Target, a GIY-YIG domain-containing protein: MNWVVYMLKCNDSSIYTGISNNLNRRLVTHVNGNGSKYVRARLPFKLIYTEERLSRSKAIKREIEIKKLDKKNKELLVKSYNKKRSHNEYF

Starting design, a 91-residue minibinder: DNEKEVKLSKKQIDLLKNIYSKLNSADQSEFVTLIASTLRYIKQKKPEKIAKLFNDESVKALLKRIAAKLGEDTVEKLKEELKKLLEKQMQ

Folding the sequences together gives this model.
């Protein structure tokens, strides 16, 4: 099971970055207000980005890199992610 | 003020599992987020927030992808079953 770096767009338009090895369970935890304090205070959210990594350490490294990006550059990652998904919609 | 738990029938659980099993990983995560959010709003008796959720452009896009893969009748059945849960909760 791969590690996933993910981004959530919160109700105040801020972007939360996290990692998980069970993203779907983590998303349910966030939705129910039992996740991070940051997300709980800013419900609802949308999942806007995912990126798989082969190990926890690689996911942590990537999470740190993404957290250093300003909001504009995080949104560029989201645009690229959405473009790739739209191009490959039918597989 | 009195929030009872939302219980899904076996039919409703089987429908969600069938949809989930046929989606790619990213769509599965978006689907889980949509369902968990909807069930939370049903528990809270907040139909206006469910309506806002289903008018969101990213949710509409997800539903379109589900319809393309599984048929529009599957999306309509999903909406119908969620509406039944809301109606039961509102009684």
């Amino acid at each position: 099971m791969n590690w996933v770096v993910y981004m959530l767009k919160c109700n105040d338009s801020s972007i939360y970055t996290g990692i998980s090895n069970n993203l779907n369970r983590r998303l349910v935890t966030h939705v129910n207000g039992n996740g991070s304090k940051y997300v709980r205070a800013r419900l609802p959210f949308k999942l806007i980005y995912t990126e798989e990594r082969l190990s926890r350490s690689k996911a942590i490294k990537r999470e740190i890199e993404i957290k250093k990006l300003d909001k504009k550059n995080k949104e560029l990652l989201v645009k690229s992610y959405n473009k790739k998904r739209s191009h490959n919609e039918y597989f | 003020d009195n929030e009872k738990e939302v219980k899904l029938s076996k039919k409703q659980i089987d429908l969600l599992k069938n949809i989930y099993s046929k989606l790619n990983s990213a769509d599965q995560s978006e689907f889980v987020t949509l369902i968990a959010s909807t069930l939370r709003y049903i528990k809270q008796k907040k139909p206006e927030k469910i309506a806002k959720l289903f008018n969101d452009e990213s949710v509409k896009a997800l539903l379109k992808r589900i319809a393309a893969k599984l048929g529009e009748d599957t999306v309509e059945k999903l909406k119908e079953e969620l509406k039944k849960l809301l109606e039961k909760q509102m009684q």

The site comprises a helical stretch of the target from L23 to N32, a loop and strand from L43 to L47, and Y81, R85 and E89 near the C-terminus. All structures and effects described here come from computation, and none has been measured in an experiment.

The binder starts with most of its contacts on helix 2. Its V32, T33 and A36 rest against target N24, F45 and V31 respectively, and its R40 hydrogen-bonds to the backbone of target V31. Binder Y20 and S29 hydrogen-bond to target N24. Target R85 touches binder A26, forms salt bridges with binder D27 and E30, and lies near the like charge of binder R65. In a binder loop, D56 pairs with target K46.

## Mutant 1: D56->S

Binder D56, the loop residue that forms a salt bridge with target K46, becomes serine. Predicted binding is greatly reduced. S56 makes no lasting target contact, and binder D27 now sits near the like charge of target E89. Loss of the ion pair is the likeliest cause.

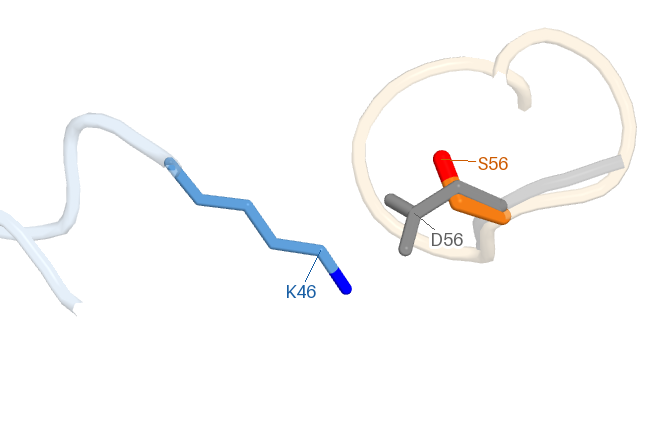
D56->S beside target K46, with the old side chain in gray, the new one in orange and the target in blue. Each close-up shows one of several predicted models, with close polar atoms joined by dashes; a bond that most other predictions lack is treated as absent in the text.

## Mutant 2: K64->R

K64, on binder helix 4, has no steady contact with the target. Arginine here is predicted to be neutral, so the starting design remains the incumbent. R64 keeps the positive charge and likewise finds no partner.

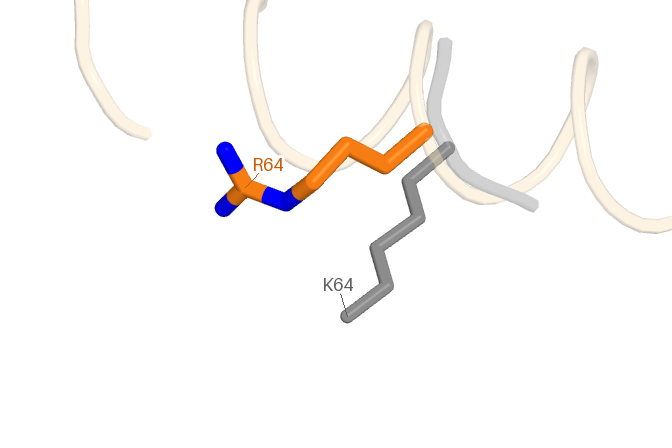
K64->R, with no target residue near enough to draw.

## Mutant 3: E30->R

This substitution reverses the charge of binder E30, a helix 2 partner of target R85. The mutant is expected to be a much weaker binder. It cannot be placed reliably on the target, so its contacts are unknown. Plausibly, attraction to R85 gives way to repulsion.

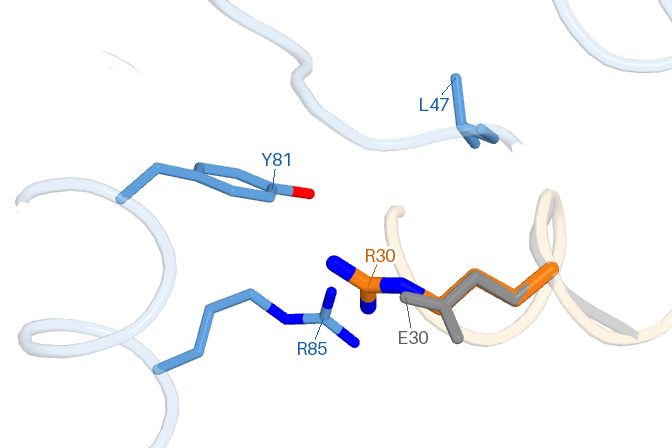
E30->R laid onto the incumbent's pose, with target L47, Y81 and R85.

## Mutant 4: D56->A

Alanine replaces binder D56, removing the carboxylate that faces target K46. The change is expected to hurt. A56 has no stable partner, and although binder R40 gains packing and a backbone hydrogen bond at target N32, this apparently does not make up for the salt bridge.

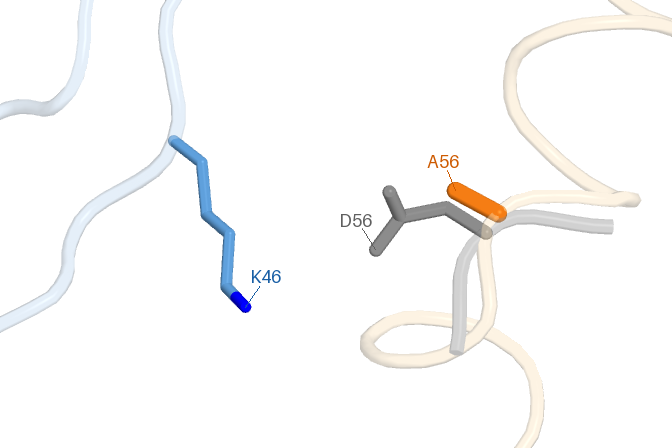
D56->A, shown with target K46.

## Mutant 5: Y41->V

Y41, on binder helix 2, only grazes target P44. Valine in its place is predicted to be deleterious. V41 loses even that touch, but so slight a contact hardly explains the result. The aromatic ring may also support the binder's own structure.

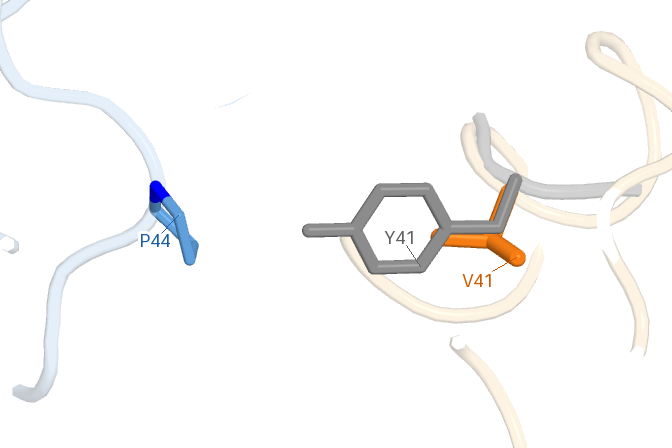
Y41->V, shown with target P44.

## Mutant 6: E30->Q

Binder E30, salt-bridged to target R85, becomes an amide of similar size. Predicted binding is reduced. Q30 still hydrogen-bonds to R85, and binder R40 picks up target N32. Since the shape is nearly preserved, the negative charge itself seems to matter.

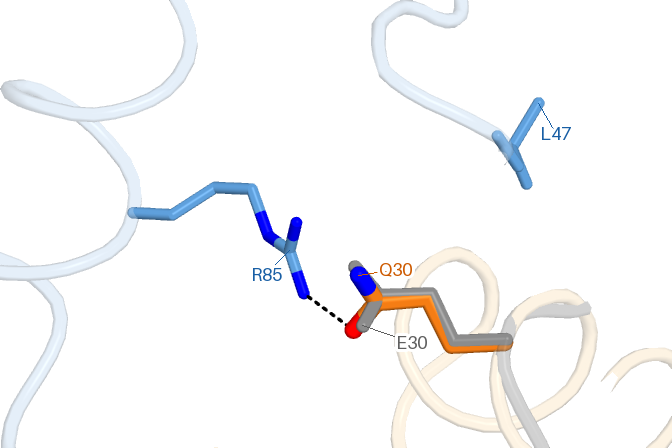
E30->Q, with target L47 and R85.

## Mutant 7: K69->V

Valine replaces K69, a residue of binder helix 4 with no regular target partner. Predicted binding is unchanged, and the substitution is not kept. V69 lies against target Y90, and binder R40 again reaches target N32. These added contacts appear to be worth little, or are offset by losing the lysine.

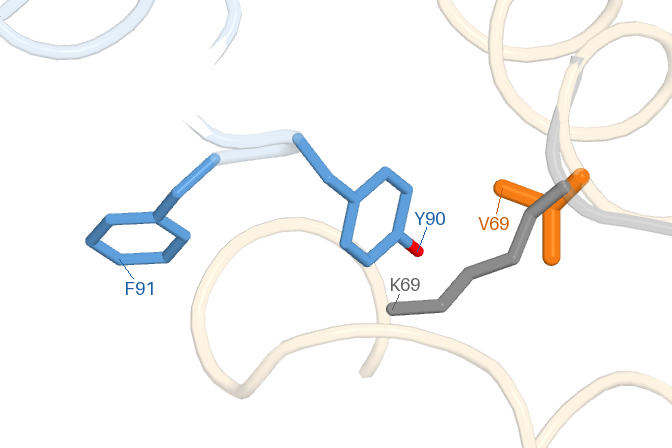
K69->V, with target Y90 and F91.

## Mutant 8: V32->T

Binder V32, on helix 2, sits against target N24, and threonine exchanges one of its methyl groups for a hydroxyl. The result is expected to be a weaker binder. T32 still meets N24, so the contacts alone give no explanation. One possibility is that the hydroxyl sheds water without gaining a hydrogen bond in return.

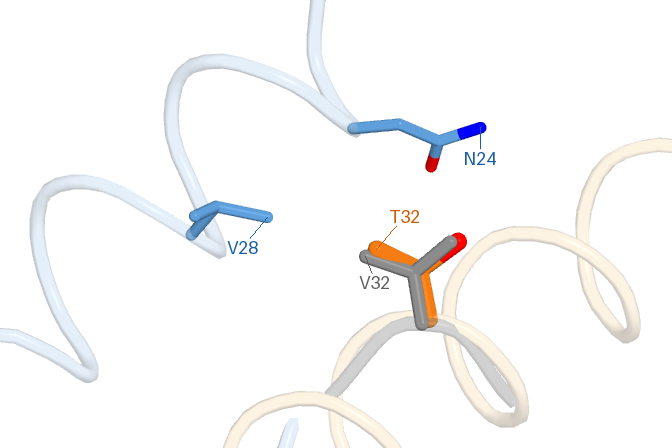
V32->T, with target N24 and V28.

## Mutant 9: D56->Y

A large aromatic side chain takes the place of binder D56, the partner of target K46. This is predicted to be strongly deleterious. Y56 leans on K46 but cannot pair with its charge. Serine, alanine and tyrosine all lose ground, which points to the shared loss of the carboxylate, though it is unclear why alanine costs less.

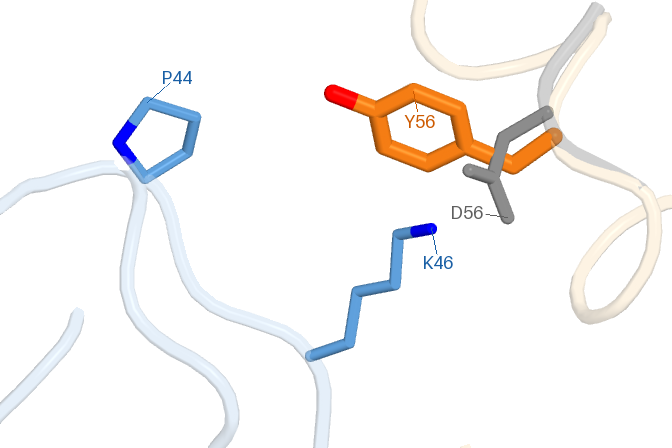
D56->Y, with target P44 and K46.

## Mutant 10: A36->M

Binder A36, on helix 2, touches target V31 and is enlarged to methionine. Predicted binding is sharply reduced. No trustworthy bound arrangement emerges, so there are no new contacts to inspect. The two helices probably approach too closely here to admit a long side chain.

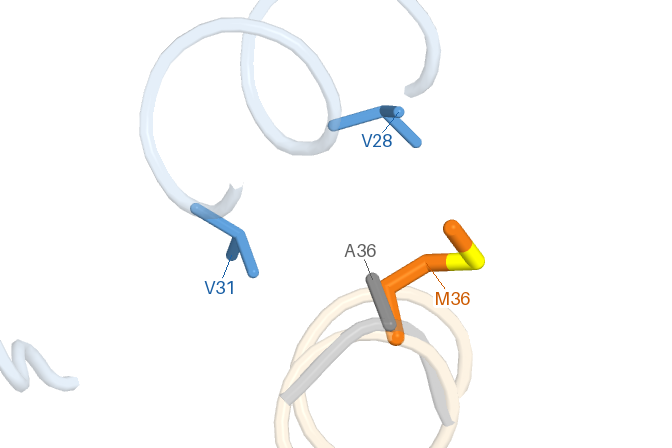
A36->M, with target V28 and V31.

## Mutant 11: S37->T

S37, on binder helix 2, brushes target V31, and threonine adds a methyl group to it. Predicted binding is improved, and this mutant becomes the incumbent. T37 still only skims V31, while binder R40 gains packing and a backbone hydrogen bond at target N32. Those R40 contacts also appear in mutants that bring no benefit, so they are a doubtful explanation. The methyl may subtly firm up local packing.

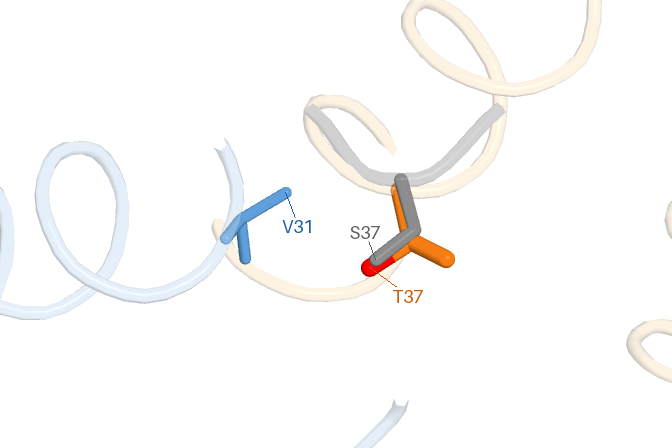
S37->T, shown with target V31.

## Mutant 12: K64->R

With T37 in place, arginine again replaces binder K64, which still has no steady target partner. The substitution is predicted to be neutral and is not carried forward. R64 forms no lasting contact either, consistent with a position outside the working interface.

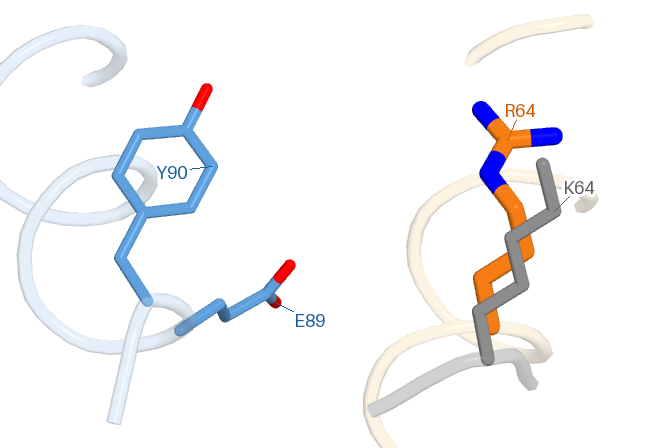
K64->R, with target E89 and Y90.

## Mutant 13: S29->A

Binder S29, on helix 2, hydrogen-bonds to target N24. With alanine there, predicted binding is essentially unchanged, and the incumbent keeps its serine. A29 lightly touches target L23, N24, L27 and L47. Either the hydrogen bond contributes little, or these faint contacts compensate for it.

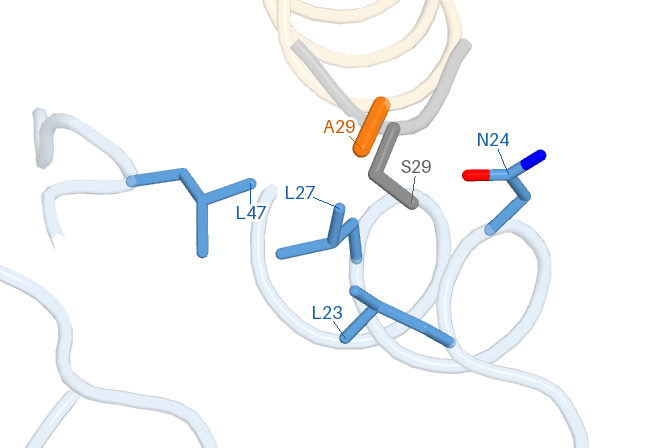
S29->A, with target L23, N24, L27 and L47.

## Mutant 14: K64->F

Binder K64, which does not engage the target, becomes phenylalanine. This is expected neither to help nor to hurt, and the incumbent stands. The ring finds no stable contact, suggesting that the charge at this position matters little.

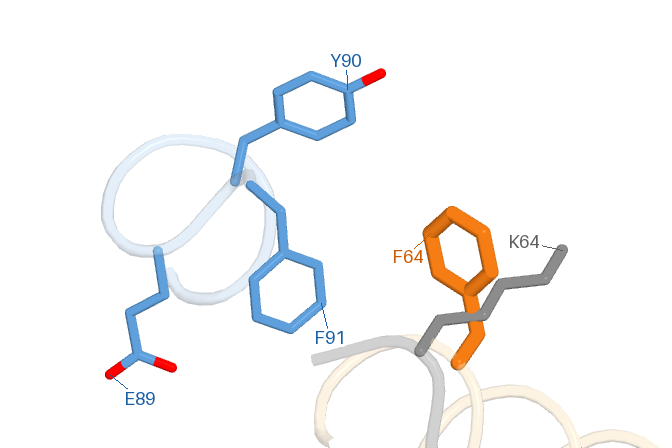
K64->F, with target E89, Y90 and F91.

## Mutant 15: T33->I

T33, on binder helix 2, rests on target F45 and is changed to isoleucine. The mutant is expected to be a stronger binder and becomes the incumbent, retaining T37. I33 contacts both L27 and F45 of the target, and binder A36 now also meets target V28. A larger, fully nonpolar side chain probably fills this hydrophobic patch better and avoids burying a hydroxyl.

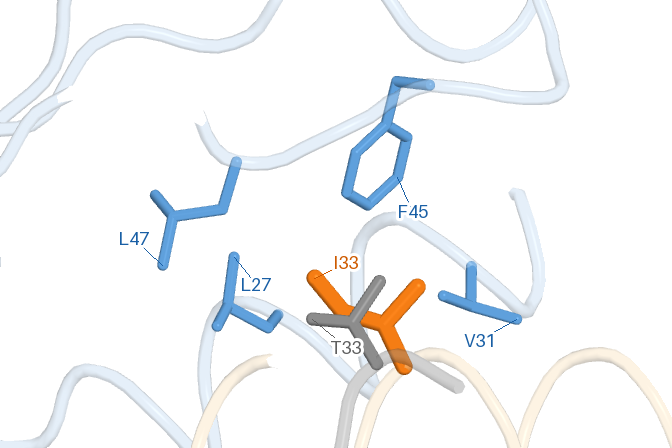
T33->I, with target L27, V31, F45 and L47.

## Mutant 16: K64->R

In the design carrying I33 and T37, binder K64 remains without a steady contact and is changed to arginine. Predicted binding is unchanged, so lysine stays. R64 also fails to engage the target, which likely accounts for the lack of effect.

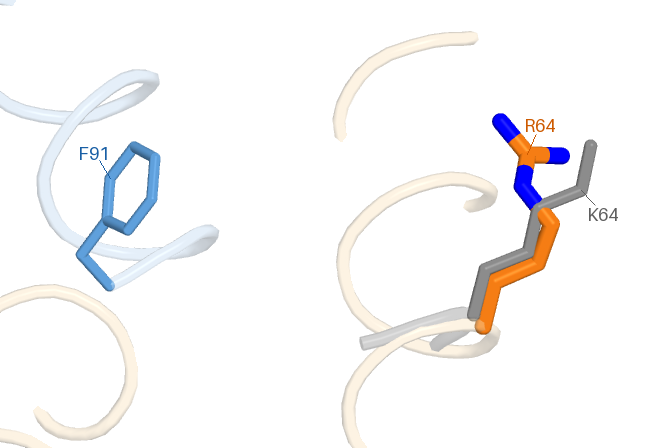
K64->R, shown with target F91.

## The resulting design

The best design carries S37->T and T33->I. Its predicted binding is greatly improved over the start, and its interface is modelled with confidence.

Final sequence: DNEKEVKLSKKQIDLLKNIYSKLNSADQSEFVILIATTLRYIKQKKPEKIAKLFNDESVKALLKRIAAKLGEDTVEKLKEELKKLLEKQMQ

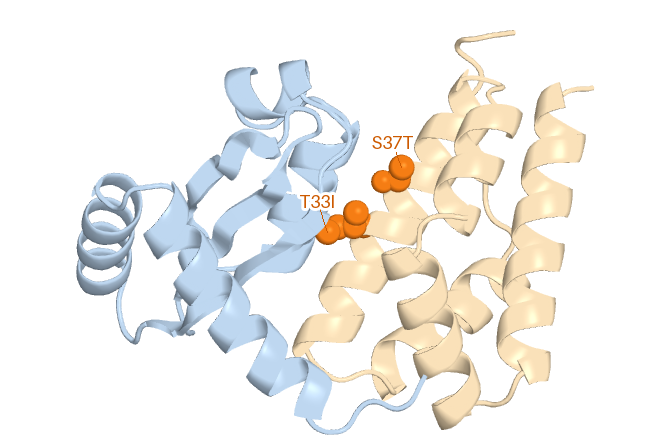
The whole final complex, with the target in pale blue, the binder in pale orange, and the substituted side chains I33 and T37 as orange spheres.

## What this target wants

The predictions favor a helix that presents closely fitting nonpolar side chains to target L27, V28, V31 and F45. Binder position 33 does better with isoleucine than threonine, and position 32, against target N24, does better with valine than threonine. Position 36 appears to need a small residue such as alanine. Threonine is preferred to serine at 37, for reasons the contacts leave open.

They also favor two acidic anchors, binder E30 facing target R85 and binder D56 facing target K46. Neither a neutral hydrogen bond at 30 nor aromatic packing at 56 replaces the salt bridge. Binder position 29 tolerates alanine, 64 tolerates arginine or phenylalanine, and 69 tolerates valine, all without predicted gain. The changes to avoid, on these predictions, are removing either acidic anchor, placing a positive charge at 30, adding bulk at 36, making 32 polar, and trimming Y41 to valine.